The target is a mitochondrial carrier protein from Dikarya.

Target sequence: MATADEYEGLPETAGLGTHMAAGALAGISEHVVMYPLDSVKTRMQVLSAPADAAQALRRALTANSARALWRGVWSVILGAGPAHAVHFGTLEAVAALATDAGLDGVPATALAGAAATTAADALMNPFDVVKQRLQIGAHGPGSSGARDVARTFKRVYAAEGLSAFYVSYPTTLAISIPYNAIQFSVYEQAKRWLNPTNEYSPLSHIVSGGVAGAAAAALTTPLDVAKTVLQTRGESQDAQVRAVRGMADAIRLIWRRDGARGFTRGLAPRVLTGIPSTAICWMSYEFFSAWRAT

Starting minibinder: DEEEKRKEIKERIKILAAMFFPFESMQKRFLKLYRRLYKKYEPGSVKFLAFQHLNLAAEYTGVSPDLAFYLADLMSEYFLEEIEEEKKKQ

A model of the two together, with the target as the first chain:
């Protein structure tokens, strides 16, 4: 088995601090800029809420401070860490088992990816439910923070049981696979058109990534609306919404109440999130590349 | 010329990996895993697998999926060229 000695020369001792700083800066920038858009998206996708992003934002600010747009961010932070660890471990384990079993080619990589995604999503799903319930202002204006996350977990469990955290899980899986596939496929095609010679072109990557993200978001928005209805159903004052039991029920209710337009709720924030996030991350990358060259 | 381009790609991979994984041991483990996967499995499927992996890492670090595309693209170019060089030596 190949050792790590081929990669022992890759890292430089002076580079560790720079590498960690680059990752931290990019992550903080995206969370600060993008989370309010996710909060507006969620508010638009709740069936008794305004369909207009500007009106949803206005209601949030007049009922609460601008801080209300950041409610639930700690649920994402607390869930993403363990989900990442599970994904990495599951991927390594399944890849090793596939090698031991002699499984080759696309079936092996598909199995490893599917297993890793499924395991990570299973861990992340309760945190995503709590995030969205906090985003719609459930449980009053209280303080934001990890304590709100824990309180919301306890309250949802006491009122609705464990099933409340997983009613949307099939929908979550139904979204993530097409989202990644559309995003990856559109990116590859757009890059082929914009950079057929495969030369260094950061602009071609930025444009390809932007188009890919917009396409993936647009095509998966109908399912995202259904997912949000399922994830927040217990907080609805409408008995019909509270009675929704699965994705099919959510889709039927959305169609009955809002027609085809109900499936485009939150589309603008979902599409627009990618542009500033991409710009910030590419600027961070270019800054640290220039820094390392000096 | 080809040597300089390959060296440039290697340095970009190092910088980008550090943006997705905070610890050097994780960066090495990630690159070692995918180098092994590219040797054994179909390149397109491995690239998609790397993209999925980096997207989840991005949720933890907050890095844009666009950089996940870029890193996956650079890794594919670098590892496939390495495999071709090894084939020529045989």
């Amino acid at each position: 088995m190949a050792t790590a000695d081929e990669y022992e020369g890759l890292p430089e001792t002076a580079g560790l601090g720079t590498h960690m700083a680059a990752g931290a800066l990019a992550g903080i920038s995206e969370h600060v800029v993008m989370y309010p858009l996710d909060s507006v998206k969620t508010r638009m996708q709740v069936l008794s809420a305004p369909a207009d992003a500007a009106q949803a934002l206005r209601r949030a600010l007049t009922a609460n401070s601008a801080r209300a747009l950041w409610r639930g961010v700690w649920s994402v932070i607390l869930g993403a860490g363990p989900a990442h660890a599970v994904h990495f471990g599951t991927l390594e384990a399944v890849a090793a088992l596939a090698t031991d079993a002699g499984l080759d080619g696309v079936p092996a990589t598909a199995l490893a990816g599917a297993a890793a995604t499924t395991a990570a999503d299973a861990l992340m799903n309760p945190f995503d439910v709590v995030k969205q319930r906090l985003q719609i202002g459930a449980h009053g204006p209280g303080s934001s923070g990890a304590r709100d996350v824990a309180r919301t977990f306890k309250r949802v469990y006491a009122a609705e049981g464990l099933s409340a955290f997983y009613v949307s899980y099939p929908t979550t899986l139904a979204i993530s696979i097409p989202y990644n596939a559309i995003q990856f496929s559109v990116y590859e095609q757009a890059k082929r058109w914009l950079n057929p010679t495969n030369e260094y072109s950061p602009l071609s990557h930025i444009v390809s990534g932007g188009v890919a993200g917009a396409a993936a978001a647009a095509l998966t928005t109908p399912l995202d609306v259904a997912k949000t209805v399922l994830q927040t159903r217990g907080e609805s004052q409408d008995a019909q919404v509270r009675a929704v039991r699965g994705m099919a029920d959510a889709i039927r209710l959305i169609w009955r109440r809002d027609g085809a337009r109900g499936f485009t709720r939150g589309l603008a924030p979902r599409v627009l999130t990618g542009i500033p996030s991409t710009a910030i991350c590419w600027m961070s990358y270019e800054f640290f590349s220039a820094w390392r060259a000096t | 010329d080809e040597e300089e381009k390959r060296k440039e790609i290697k340095e970009r991979i190092k910088i980008l990996a550090a943006m997705f994984f905070p610890f050097e041991s994780m960066q090495k483990r990630f690159l070692k895993l995918y180098r092994r996967l590219y040797k054994k499995y179909e390149p397109g499927s491995v690239k998609f697998l790397a993209f999925q992996h980096l997207n989840l890492a991005a949720e933890y670090t907050g890095v844009s999926p666009d950089l996940a595309f870029y890193l996956a693209d650079l890794m594919s170019e670098y590892f496939l060229e390495e495999i071709e060089e090894e084939k020529k030596k045989q």

Every structure and outcome here is a computed prediction, and none has been confirmed by experiment.

## K10Y + M19L

In the starting design, our first template, K10 rests on target L10, and M19 on target A22 and Y285. What does K10Y + M19L do?

Predicted affinity holds steady, and the template stays. Y10 finds no lasting partner, and L19 only grazes the target, so the original contacts seem to allow some loosening.

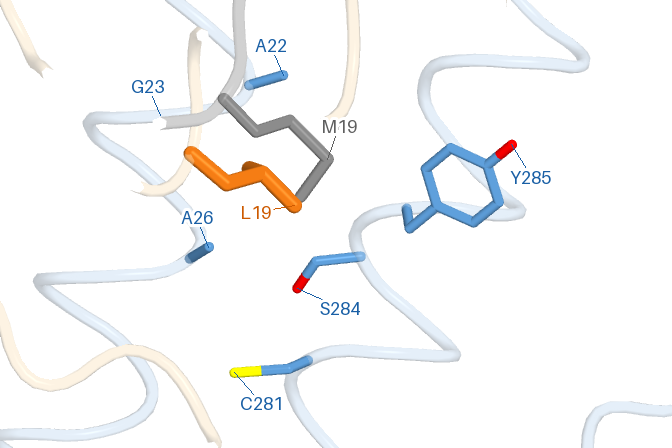
M19L near target A22, G23, A26 and Y285, with the old side chain gray, the new one orange and target residues blue. Each close-up shows one of several predicted models, with close polar atoms joined by dashes; the text goes by what most predictions agree on, which may be fewer bonds.

## Y34R + K47Q

Binder Y34 brushes target L91, while K47 lies against target F184 and forms a salt bridge with E188. How does Y34R + K47Q fare?

It ranks lower and is dropped. The mutant cannot be placed reliably on the target, leaving no new contacts to read. Losing the salt bridge is one plausible cause.

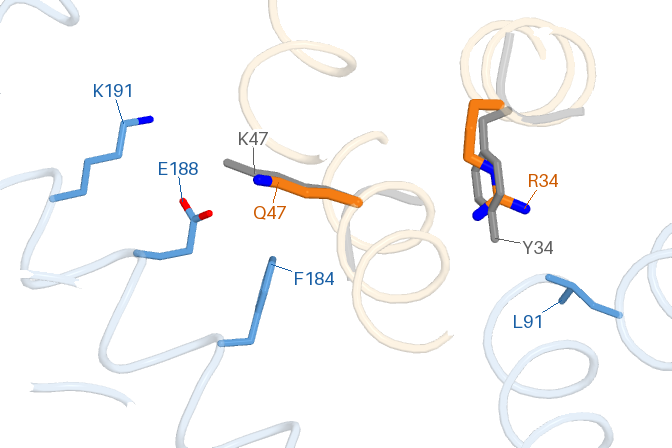
K47Q and Y34R laid onto the template's pose, beside target L91, F184 and E188.

## K32E + D66E

Binder K32 has no stable partner, and D66 sits against target G209 and T278. What follows from K32E + D66E?

The ranking hardly moves, so the template stands. E32 reaches target Y7, and E66 adds a hydrogen bond to target T278. Such bonds may gain little because they replace bonds to water.

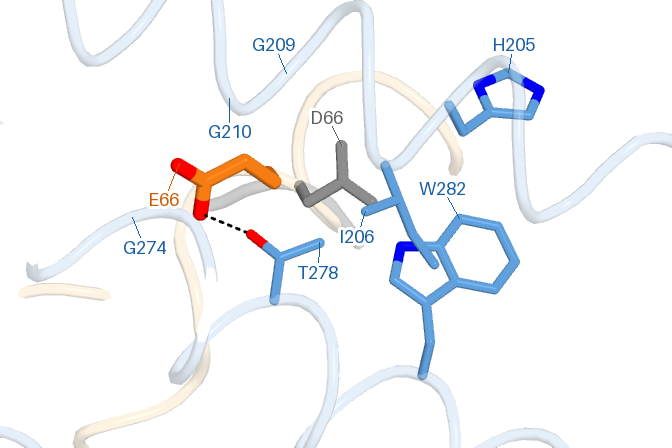
D66E among target H205, G209, T278 and W282.

## Q52I + G62A + D66K

Binder Q52 skims target N180, loop residue G62 skims the target helix around G27, and D66 meets target G209 and T278. What about Q52I + G62A + D66K, which includes a charge reversal?

Predicted affinity is about the same, and nothing is kept. I52 contacts target N180, A62 makes a backbone hydrogen bond with target G27, and K66 lies along target S277, T278 and C281. Position 66 apparently does not require an acid.

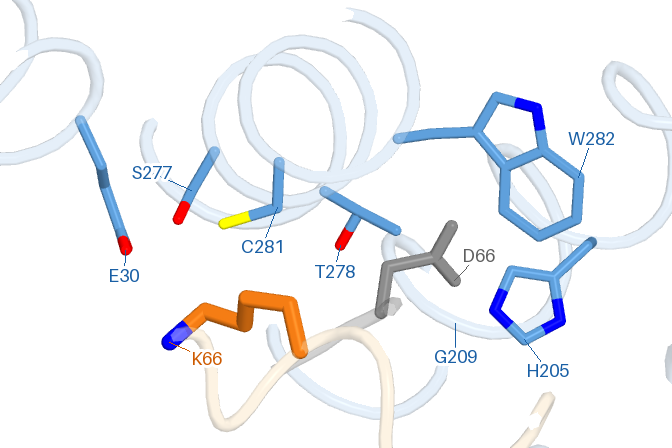
D66K beside target S277, T278 and C281.

## E24W + R35K

On the binder's second helix, E24 touches target P11 and R35 touches target Y7. Does E24W + R35K shift the ranking?

Not appreciably, and the template remains. W24 settles against target L16 and M20, while K35 loses hold of Y7. The gain and loss may cancel.

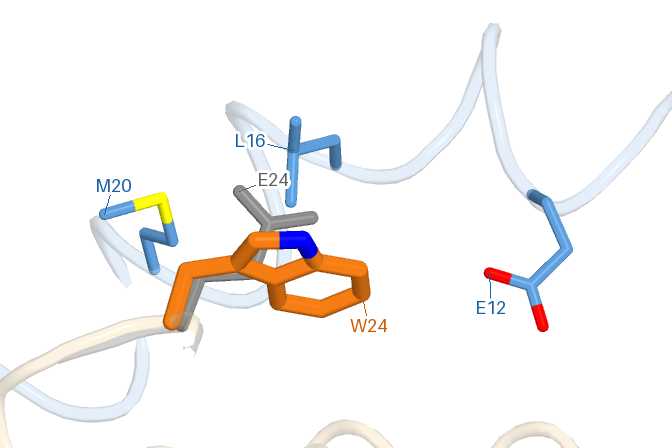
E24W near target E12, L16 and M20, with the old binder laid onto the new pose.

## K10R + E24F + A57E

Binder K10 and E24 meet target L10 and P11, respectively, and A57 just reaches target H84. Where does K10R + E24F + A57E land?

Level with the template, which stays. R10 has no stable contact, F24 covers target P11 and E12, and E57 hydrogen-bonds to H84. These new contacts bring no evident net benefit.

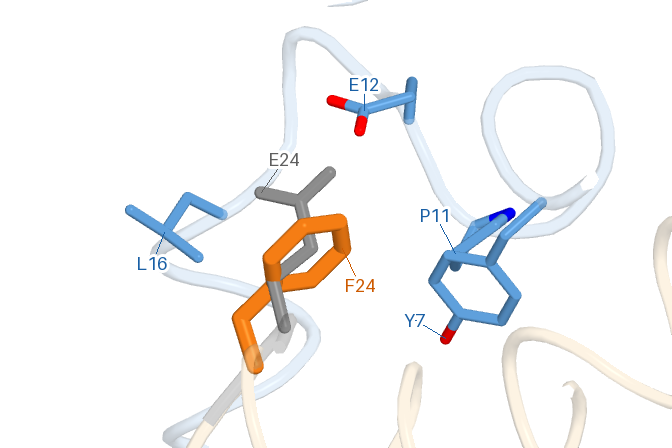
E24F with target Y7, P11, E12 and L16.

## F30A + L37P

In the binder's second helix, F30 only grazes target F88, and L37 target A95. How much should F30A + L37P matter?

Predicted affinity falls sharply, no reliable pose emerges, and the mutant is discarded. Such light contacts do not explain the drop. Proline may break the helix, and alanine may leave a cavity in the binder's core.

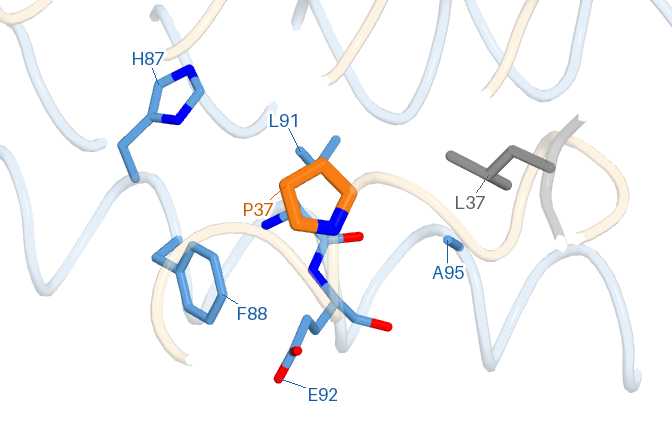
L37P laid onto the template's pose, near target L91, E92 and A95.

## K14V + F69L

Binder K14, on the first helix, leans on target L10, and F69, on the fourth, meets target Q183, F184 and Y187. What do you expect from K14V + F69L?

It ranks higher and becomes the template. V14 contacts target L16 and H19, L69 keeps the same partners, and binder M19 gains target G23 and A26. Valine may let the first helix sit closer, though neither substitution is tested alone.

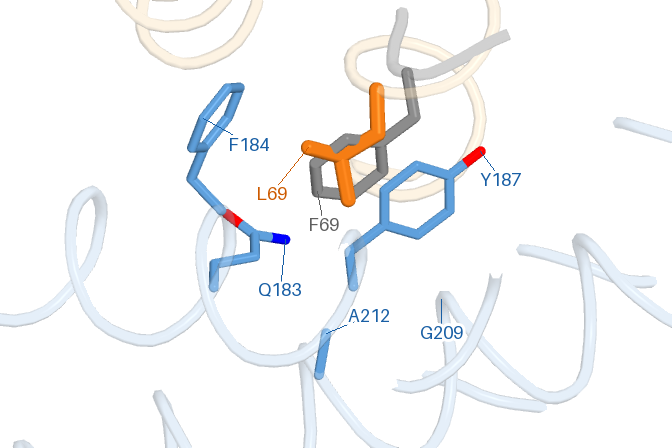
F69L against target Q183, F184 and Y187.

## R12K + L49F + D66H

Binder R12 touches target Y200 and Y285, and L49 touches target L91 and T109. D66 now hydrogen-bonds to target W282 and the G209 backbone. What comes of R12K + L49F + D66H?

Predicted affinity falls, so the template stands. K12 loses Y285, F49 trades L91 for target A110, and H66 stays in place without those hydrogen bonds. Any of these losses could contribute.

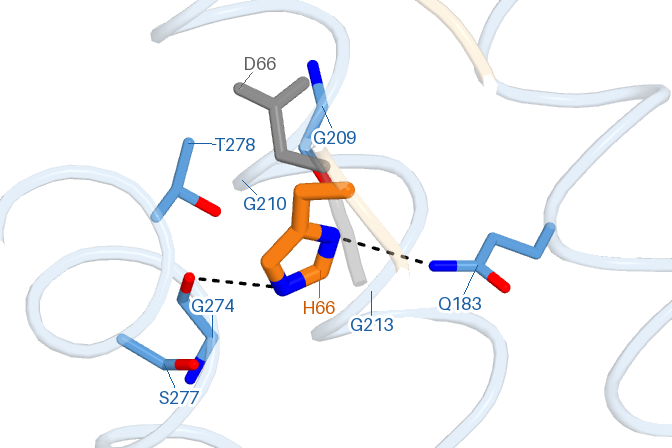
D66H near target G209, G210 and T278.

## L56F + D66S

On the binder's third helix, L56 rests on target H87, while nearby D66 bonds to target G209 and W282. How does L56F + D66S compare?

Predicted affinity rises, and both substitutions are carried forward. F56 spreads across target A83, H84, H87 and A120. S66 hydrogen-bonds to target W282 and the H205 backbone. The ring plausibly fills spare room while serine preserves polar contact, but their shares are unknown.

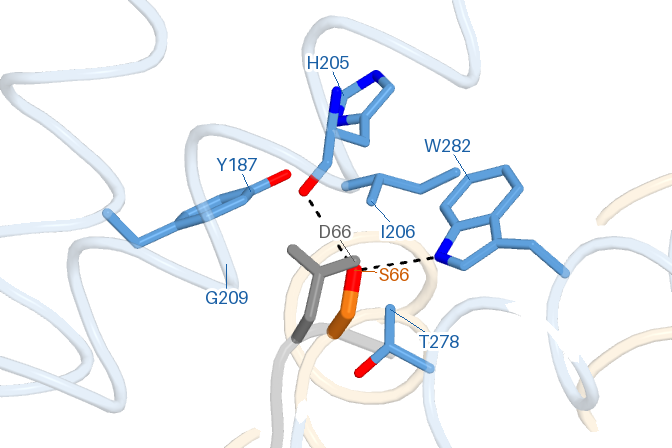
D66S with target H205, G209, T278 and W282.

## Y60N + Y70T

Binder Y60 lies over target A80 and G81, and Y70 among target Y200, H205, W282 and Y285. What happens when Y60N + Y70T removes both rings?

The mutant ranks lower and is set aside. N60 retains A80. T70 hydrogen-bonds to target Y187 and H205 but loses Y200 and Y285, suggesting that polar bonds may not repay lost aromatic packing.

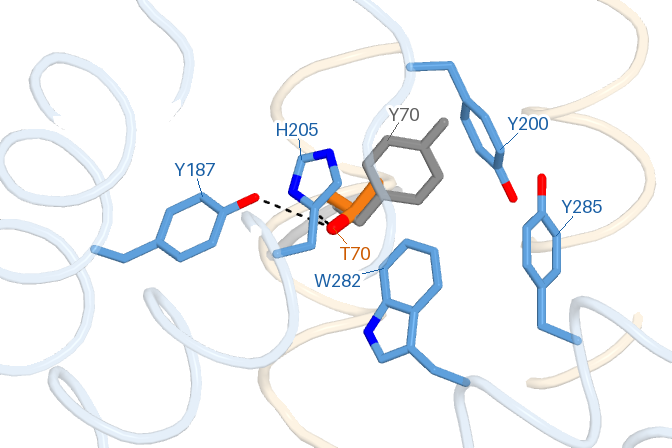
Y70T among target Y187, Y200, H205, W282 and Y285.

## I15K + V63Q

Binder I15 contacts target Y285, S289 and R292, and V63 brushes target C281. Where does I15K + V63Q rank?

About even, leaving the template unchanged. K15 touches target H19 but lies near the similarly charged R292, and Q63 hydrogen-bonds to the target's G23 backbone. New contacts may offset the repulsion.

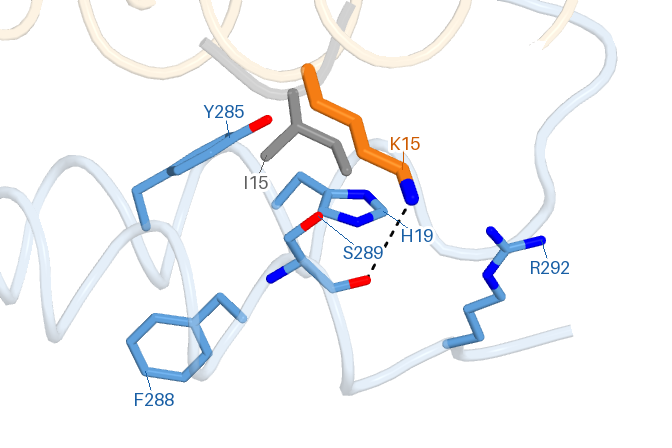
I15K beside target H19, Y285, S289 and R292.

## K10D + R35I

Binder K10 now meets target P11, and R35 bonds to the backbone of target E6. Does K10D + R35I make a difference?

Predicted affinity barely changes, and neither is kept. D10 hydrogen-bonds to target Y7 and touches L10, while I35 only skims Y7. This end of the target seems to accept varied side chains.

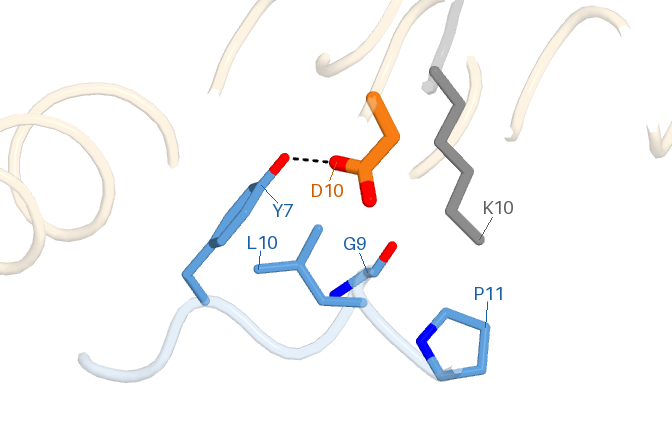
K10D near target Y7, G9, L10 and P11.

## L31M + Y34L + Y60A

Binder L31 and Y34 lightly touch target L10 and L91, respectively, and Y60 covers target A80 and G81. What is your guess for L31M + Y34L + Y60A?

It ranks far higher and becomes the template. M31 lies against target L10 and P11, L34 has no lasting contact, and A60 keeps A80. Elsewhere, binder I15 gains target F288 and M19 gains target C281. Shedding bulk may improve the overall fit, but Y60N also removed a ring in a lower-ranked mutant, and no single substitution can be credited.

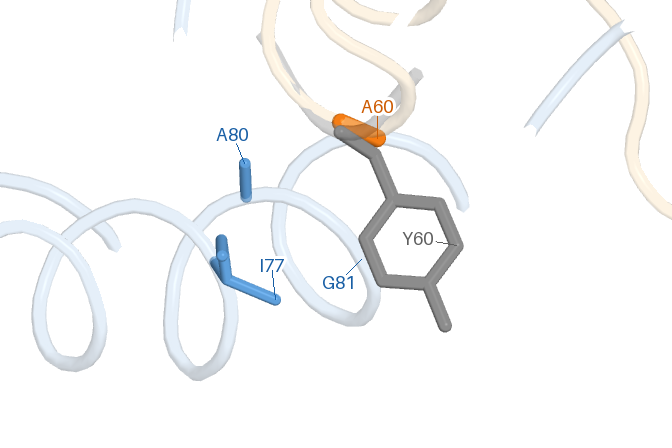
Y60A beside target I77, A80 and G81.

## M19H + E24T + Y41T

Binder M19 meets target A22, C281 and Y285. E24 now hydrogen-bonds to target T13, G15 and L16, while Y41 bonds to target T99 and L103 and lines the neighboring loop. What does M19H + E24T + Y41T bring?

Predicted affinity falls steeply, and the mutant is rejected. H19 touches target G23 and Y285, T24 scarcely reaches the target, and T41 keeps only target G105 and T109. Lost hydrogen bonds and packing probably both matter, although positions 19 and 24 tolerated hydrophobic replacements in the first template.

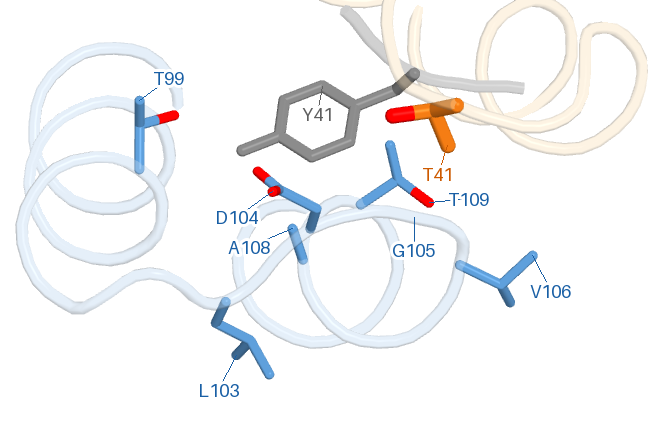
Y41T with target T99, L103, G105 and T109.

## What the target wants

The best design combines K14V + L31M + Y34L + L56F + Y60A + D66S + F69L and ranks far higher than the start, with a confidently predicted interface.

Its sequence: DEEEKRKEIKERIVILAAMFFPFESMQKRFMKLLRRLYKKYEPGSVKFLAFQHLNFAAEATGVSPSLALYLADLMSEYFLEEIEEEKKKQ

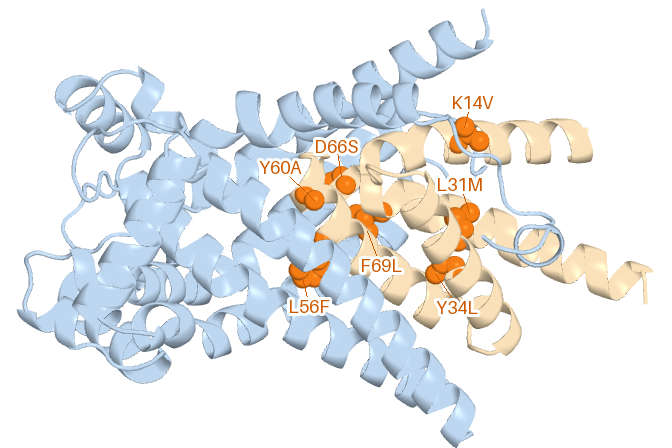
The final complex, with the target pale blue, the binder pale orange and side chains that differ from the start as orange spheres.

The predictions favor broad hydrophobic and aromatic packing: binder F56 against target H84 and H87, Y70 against target H205 and W282, and F48, F51 and L69 around target F184. Binder I15 and M19 meet target Y285, though both tolerate some change. Nonpolar V14 and M31 near the target's N-terminal loop, and smaller residues at binder positions 34, 60 and 66, all come from favored combinations whose parts remain unseparated.

They also favor keeping well-placed polar groups: binder K47 by target E188, Y41 by target T99, E24 by target T13, and S66 by target G209 and T278. They argue against shortening several such anchors together, and against putting proline in the second helix while trimming its hydrophobic residues. An extra hydrogen bond is no promise of higher predicted affinity.